A tryptophan, flanked by tyrosines on a helix that also carries arginines and lysines, marks this site on the RNA polymerase sigma-70 factor from Flavobacteriaceae.

The target sequence, possibly a single domain of the protein, is: MEDHELIKRIKENDLQAYDRFFKKHYKPMVIYIRSFSNDLDVAEDIVQNVFMELWVKRKELSISKSVKGYLYWKAYTSFIDQYRKDKRRRDLLEKFREESIRAAIPEDHELMNKRAHRLNELIASLPPTCKAVFELNKKNGLRYHEIADRLNISKKTVESHMNTAFKKIREGFKNSGFILFMIRKLMFKA

The starting binder, a three-helix miniprotein of 63 residues, is: SLLDELADALDASPDLDRQWRERSYDIPQEIKAGDESSEEDFAEGMQQLRDLAEELVEENKAQ

In silico complex, binder last:
């Protein structure tokens, strides 16, 4: 299915179209941002936020040219914005970052409540180490190297546990493109 | 590094920040829509983004 058709369906709240769009573009976009970033977790966070914002603002979305071009532009500019914030003094700027998109999603409270309950069940069912790694990253905001130090495991092992956690959550959730939104909005504060 | 210099340039100049936002939008449009196998188009778009970053950094130094 062409990207413009997927965007049209996403604007119509089609979660299957969103999931297809996510699966098509996520990995290439992470590779793209990784070429600028020192860390995989930074690259994944940037790309995850791009997809979250795309869903949140889907009704207002207007892409007059290439959808792929829009995605890469959004990812790259988001990376630069984050790089600027990080460089400018993290302690001073932390207060200003909390006013972002997290509060802007009252779309369907009943659907959100059901999905939040399911997400909690999937997280609780993760293998103990996967759950610990996932929560340290998503709940406590630790970067992969900090988790590695905390748990006395390699950074590569942290990456493996995160991949396993996301895979299990996505598989159990069935419409997994939306899962990144659920994790950020309902479970953890950044 | 180029990222550090770009960050400094964009923070120092609203005009360069505006140029970055506007011009960086157009560069990825040369990546063909729906063509996931076009690695040459992607690499060219990436190089053009780096070239833009270098241009703005140099413009900032000239100011």
């Amino acid at each position: 299915m062409e990207d413009h058709e997927l965007i049209k369906r996403i604007k119509e709240n089609d979660l299957q179209a969103y999931d297809r769009f996510f699966k098509k573009h996520y990995k290439p976009m992470v590779i793209y941002i990784r070429s600028f970033s020192n860390d995989l977790d930074v690259a994944e966070d940037i790309v995850q936020n791009v997809f979250m914002e795309l869903w949140v603002k889907r009704k207002e979305l207007s892409i007059s040219k290439s959808v792929k071009g829009y995605l890469y532009w959004k990812a790259y500019t988001s990376f630069i914005d984050q790089y600027r914030k990080d460089k400018r003094r993290r302690d001073l700027l932390e207060k200003f970052r909390e006013e972002s998109i997290r509060a802007a999603i009252p779309e369907d409270h009943e659907l959100m409540n059901k999905r939040a309950h399911r997400l909690n069940e999937l997280i609780a069912s993760l293998p103990p180490t996967c759950k610990a790694v996932f929560e340290l990253n998503k709940k406590n905001g630790l970067r992969y190297h900090e988790i590695a130090d905390r748990l006395n495991i390699s950074k590569k092992t942290v990456e493996s546990h995160m991949n396993t956690a996301f895979k299990k959550i996505r598989e159990g959730f069935k419409n997994s493109g939306f899962i990144l939104f659920m994790i950020r909005k309902l479970m953890f504060k950044a | 590094s180029l990222l550090d210099e770009l960050a400094d340039a964009l923070d120092a100049s609203p005009d360069l920040d505006r140029q970055w936002r506007e011009r960086s939008y157009d560069i990825p449009q040369e990546i063909k829509a729906g063509d996931e196998s076009s690695e040459e188009d992607f690499a060219e778009g990436m190089q053009q983004l780096r070239d833009l970053a270098e241009e703005l950094v140099e413009e900032n130094k000239a100011q």

All structures and binding effects here come from computation rather than experiment. Changes are always made in the binder, and each design is compared with the reference, the best design up to that point.

What does Tyr25→Leu, in the second helix, do to the starting design? It ranks worse and is set aside. Tyr25 lies against the target's Trp73, whereas the leucine version cannot be placed reliably. An aromatic ring may suit the flat tryptophan better than a branched side chain does.

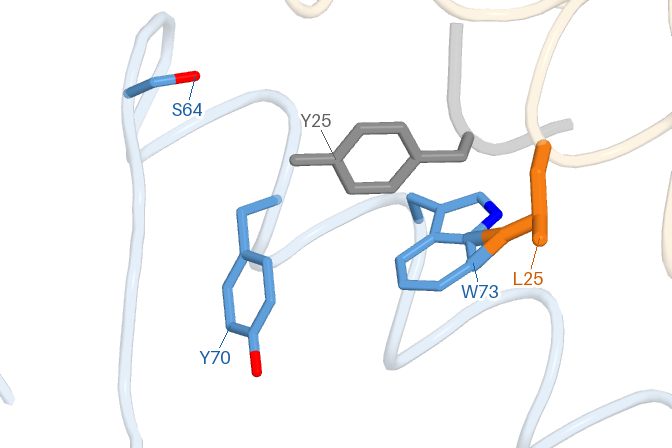
Tyr25→Leu is shown with the old side chain in gray, the new one in orange, and target residues Ser64, Tyr70 and Trp73 in blue. Each close-up shows one of several predicted models, with close polar atoms joined by dashes; some don't hold up in repeat predictions, and the text doesn't count them.

How does Pro28→Ala/Met46→Asn, in the second and third helices, compare? The modelled interface improves, and this design becomes the reference. Ala28 keeps proline's contacts with the target's Gly69 and Trp73 and adds Tyr76, while Asn46 hydrogen-bonds to the target's Tyr32, where methionine only packed. Removing a helical proline could help, as could the new bond, but their effects cannot be separated.

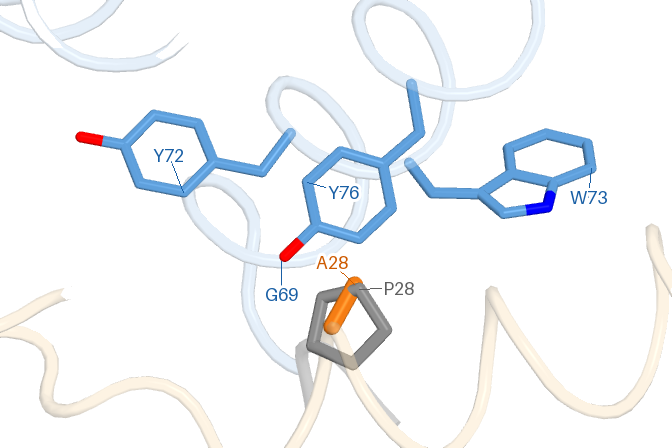
Pro28→Ala is shown with target residues Gly69, Tyr72, Trp73 and Tyr76.

What follows from Asp4→Met in the first helix? Computed binding goes down sharply. Asp4 hydrogen-bonds to the target's Tyr83, rests against Lys87 and forms a salt bridge with Arg90. Methionine offers neither the charge nor a good hydrogen-bonding group, which may be why no dependable binding arrangement emerges.

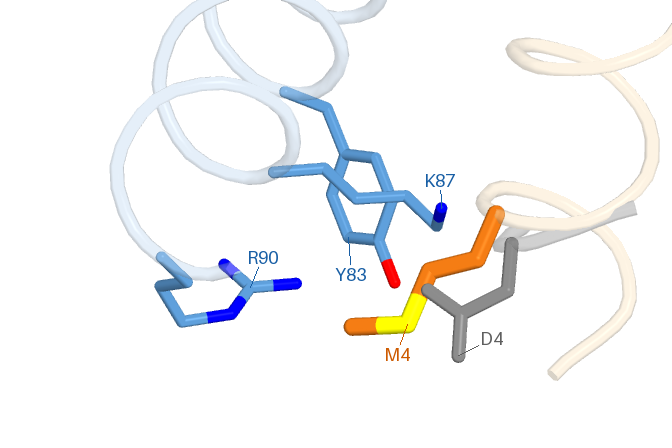
Asp4→Met is overlaid on the earlier design's pose beside target residues Tyr83, Lys87 and Arg90.

Does Ser1→Val, at the start of the chain, make a difference? The ranking is essentially unchanged, so serine stays. Ser1 only grazes the target's Tyr83, and valine finds no lasting partner. A salt bridge appears elsewhere, between binder Asp35 and target Lys24, without evident benefit.

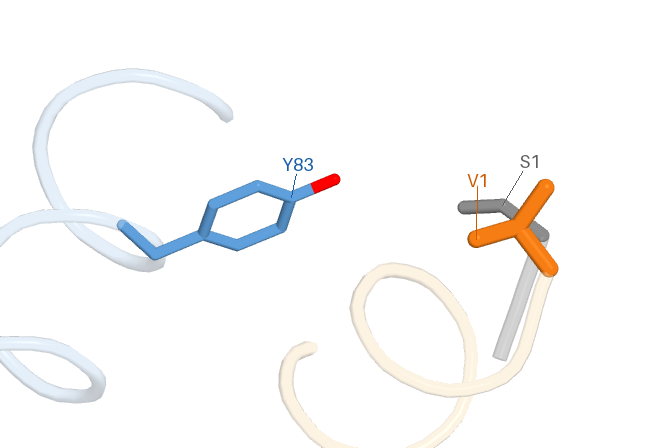
Ser1→Val is drawn near the target's Tyr83.

How does Asp17→Asn fare in the second helix? This design ranks worse. Aspartate forms a salt bridge with the target's Arg84, while the similarly sized but neutral asparagine hardly reaches it. The likely cost is an attraction given up with nothing to replace it.

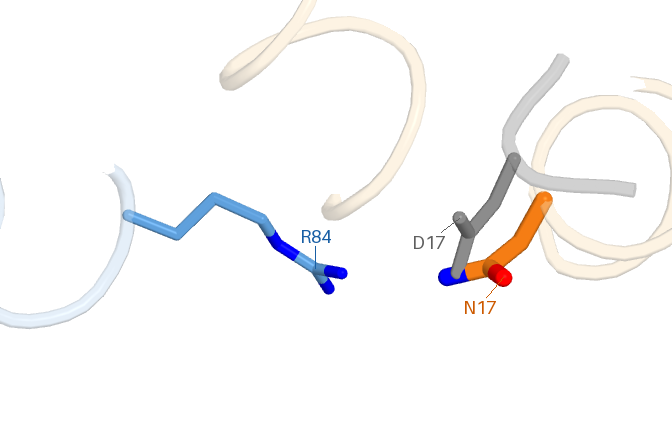
Asp17→Asn is shown beside the target's Arg84.

How does Asp17→Tyr fare at the same position? Computed binding goes up, and tyrosine is carried forward. The salt bridge gives way to packing against the target's Arg84 and a hydrogen bond to its Asp81. Binder Arg21 also gains contact with target Trp73 and no longer sits close to the like charge of Arg84. Together, these gains appear to outweigh the lost ion pair.

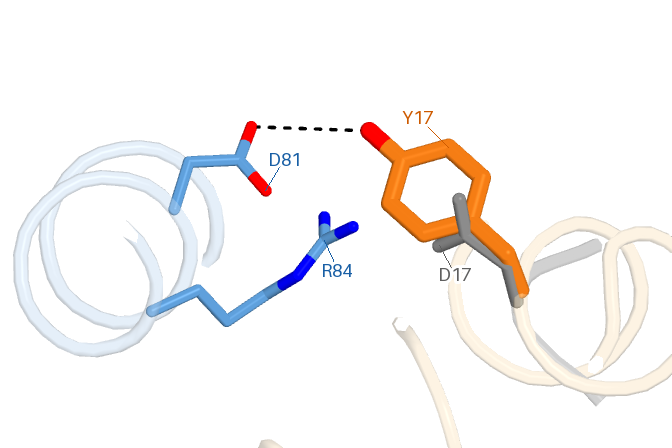
Asp17→Tyr is shown with target residues Asp81 and Arg84.

What is the effect of Phe42→Ala in the third helix? The modelled interface deteriorates. Phenylalanine touches the target's Tyr32 and Tyr72, but alanine reaches only Tyr32. A new hydrogen bond from binder Arg50 to the backbone of target Ser35 apparently fails to make up for the missing ring.

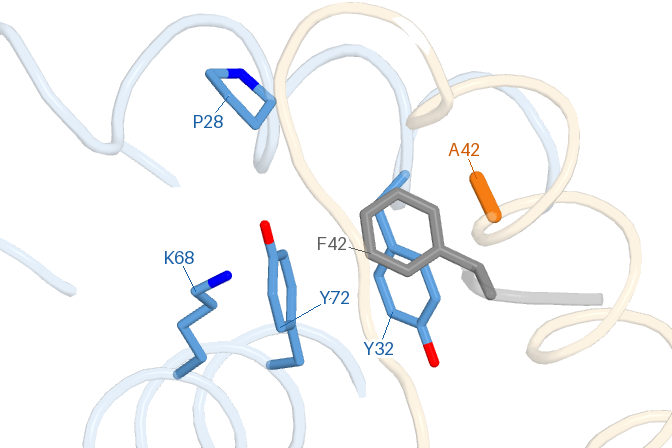
Phe42→Ala appears among target residues Pro28, Tyr32, Lys68 and Tyr72.

Where does Asp11→Ala, in the first helix, rank? It ranks far worse than the reference. Asp11 forms salt bridges with the target's Arg84 and Arg88, and with alanine the binder's placement becomes uncertain. Pairing an acid with these arginines probably helps anchor the helix.

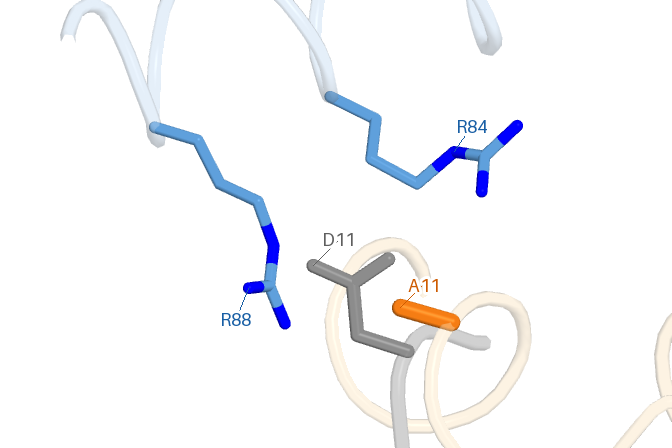
Asp11→Ala is drawn with the target's Arg84 and Arg88.

What happens with Ala28→Phe in the second helix? The change is expected to enhance affinity and joins the reference. Alanine contacts the target's Gly69 and Trp73, and phenylalanine extends that reach to Tyr32, Tyr72 and Tyr76. Binder Asn46 also gains packing against Tyr32. Lacking a side chain, the target's glycine plausibly leaves room for a ring among its aromatic neighbours.

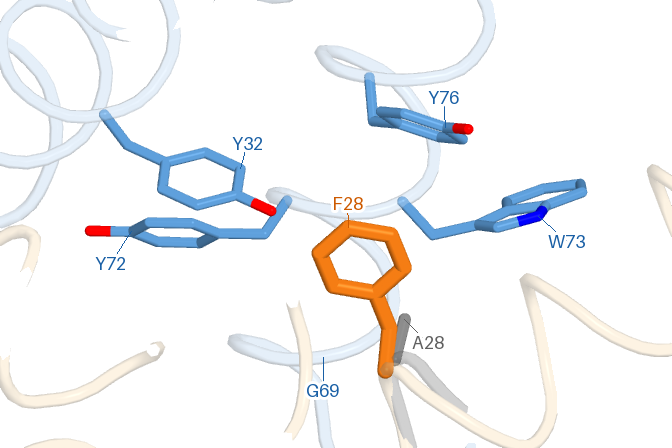
Ala28→Phe is shown among target residues Tyr32, Gly69, Tyr72, Trp73 and Tyr76.

How does the same helix respond to Ser24→Phe/Tyr25→Phe? The modelled interface deteriorates markedly. Phe25 still lies against the target's Trp73, but position 24 trades its hydrogen bond to Trp73 for packing against Tyr76. Binder Trp20 loses both its hydrogen bond and its packing with that tyrosine, and binder Leu6 leaves target Ile80. Crowding by Phe24 is a plausible cause, though neither change is tested alone.

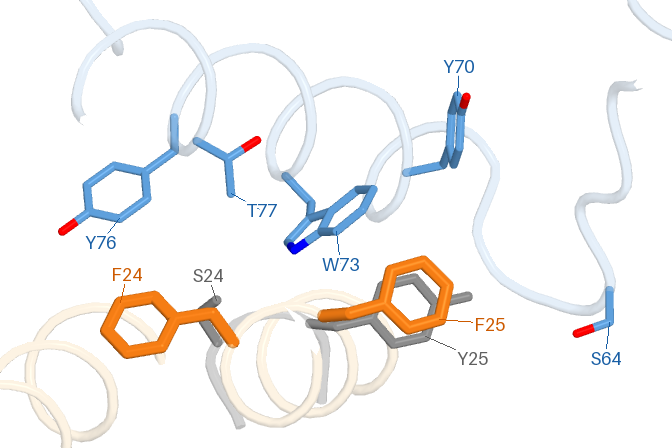
Ser24→Phe/Tyr25→Phe is shown with target residues Ser64, Tyr70, Trp73, Tyr76 and Thr77.

What does Arg21→Ile, also in the second helix, bring? Computed binding goes down. Isoleucine keeps the packing and backbone hydrogen bond with the target's Trp73, adds Thr77 and avoids the like charge of Lys74, but it forfeits arginine's salt bridge to Asp81. Binder Trp20 also loses its hydrogen bond to target Tyr76 and its contact with Thr77. The losses seem to dominate.

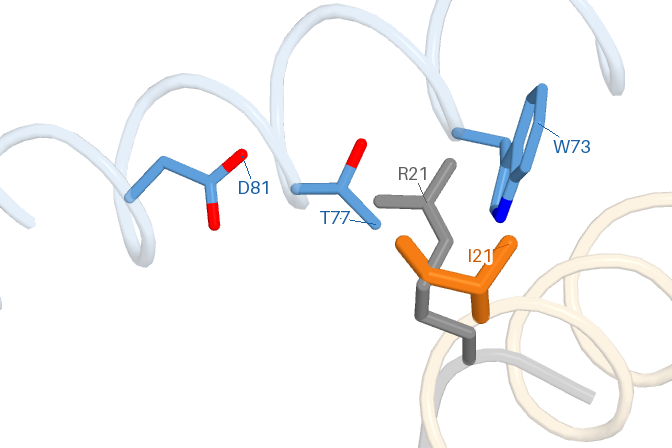
Arg21→Ile is drawn with target residues Trp73, Thr77 and Asp81.

How does Asp8→His/Tyr17→Arg, spanning the first and second helices, turn out? It ranks much worse. Asp8 pairs with the target's Lys87, whereas histidine holds no stable contact. Arg17 gives up tyrosine's hydrogen bond to target Asp81 and sets a positive charge beside Arg84. Either change could weaken the match to this largely basic surface.

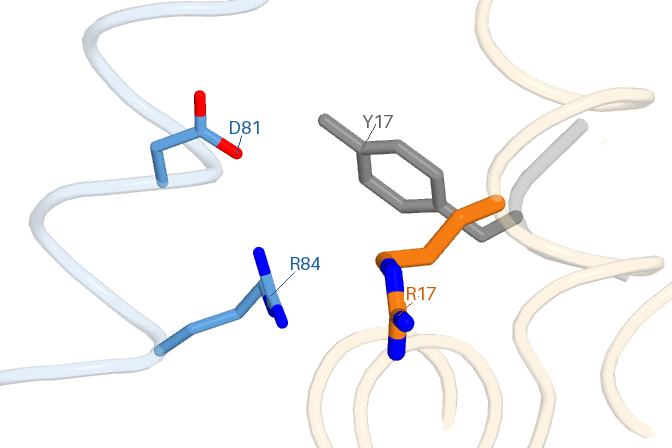
Tyr17→Arg is shown beside the target's Asp81 and Arg84.

What comes of Arg21→Leu/Asp35→Val, in the second helix and the loop after it? The pair is expected to reduce affinity greatly. Like isoleucine, Leu21 touches the target's Trp73 and Thr77 but cannot pair with Asp81. Asp35 only brushes target Lys68, while Val35 packs against Tyr72. The binder shifts, bringing its Gln29 against target Lys65, while its Leu6 loses target Ile80 and its Trp20 loses the Tyr76 hydrogen bond and Thr77 contact. How much each change contributes is unresolved.

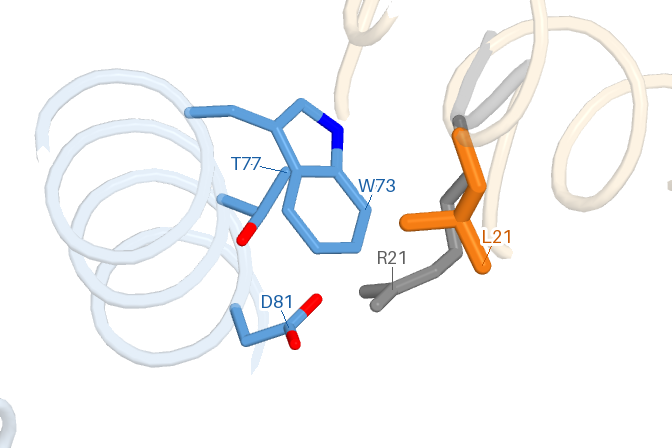
Arg21→Leu appears with target residues Trp73, Thr77 and Asp81.

Does Ala7→Val, in the first helix, alter the ranking? It stays about level, and alanine is retained. Valine keeps the contacts with the target's Tyr83 and Arg84 and adds Lys87, but binder Leu6 parts from target Ile80. The gain and the loss may cancel.

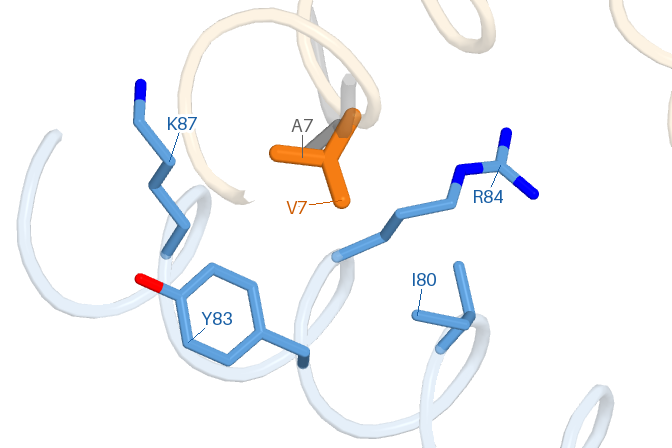
Ala7→Val is shown with target residues Ile80, Tyr83, Arg84 and Lys87.

What about Leu10→Asp, a turn farther along? Computed binding goes down steeply. Leucine rests against the target's Arg84, and the aspartate version has no reliable pose to inspect. Although an acid might seem a natural partner for arginine, this position probably needs nonpolar packing, and the added charge may also repel binder Asp11.

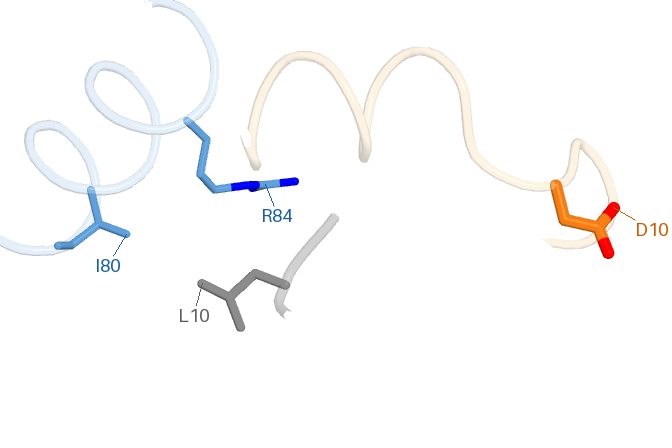
Leu10→Asp is overlaid on the earlier design's pose near the target's Ile80 and Arg84.

What does Lys32→Leu do near the end of the second helix? The modelled interface improves, and the change is kept. Lysine has no consistent partner, whereas leucine settles against the target's Lys68, Gly69 and Tyr72 and makes a backbone hydrogen bond with Ser66. It likely extends the nonpolar contact surface while removing a positive charge from a basic neighbourhood.

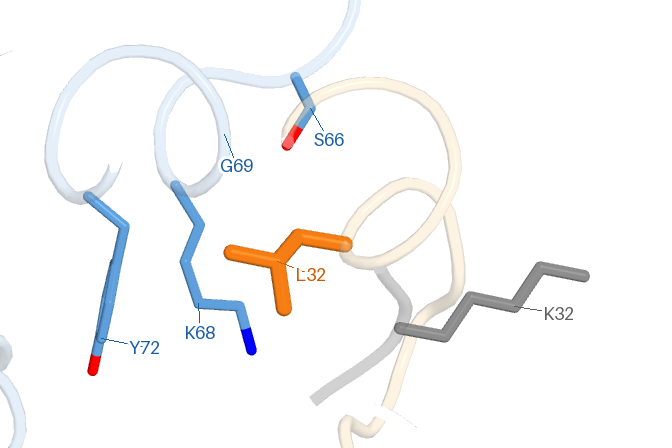
Lys32→Leu is shown with target residues Ser66, Lys68, Gly69 and Tyr72.

That design is the best overall. Carrying Asp17→Tyr/Pro28→Phe/Lys32→Leu/Met46→Asn, it ranks far better than the start, and its interface is predicted with confidence.

Its sequence is: SLLDELADALDASPDLYRQWRERSYDIFQEILAGDESSEEDFAEGNQQLRDLAEELVEENKAQ

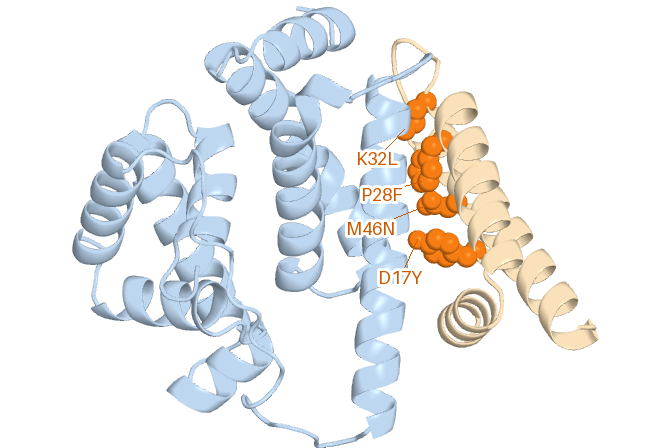
The final complex shows the target in pale blue and the binder in pale orange, with orange spheres for side chains that differ from the start.

Against the target's basic stretch from Arg84 to Arg90, the predictions favor acids at binder positions 4 and 11, possibly also at 8, with nonpolar leucine at 10. Around the target's Asp81, they favor a hydrogen-bonding tyrosine at binder position 17 and a salt-bridging arginine at 21. Against the aromatic patch of target Tyr32, Tyr72, Trp73 and Tyr76, they favor rings at binder positions 25, 28 and 42, and leucine at 32. Binder Trp20, Ser24 and Asn46 also contact this patch, though their individual contributions are untested.

The predictions argue against stripping the charge from binder position 4, 11 or 21, putting an acid at 10, or removing the ring at 25 or 42. Bulk at 24 and a positive charge at 17 also look unfavorable, on the weaker evidence of paired changes. Added nonpolar surface fares best where it finds new partners and leaves existing salt bridges and hydrogen bonds intact.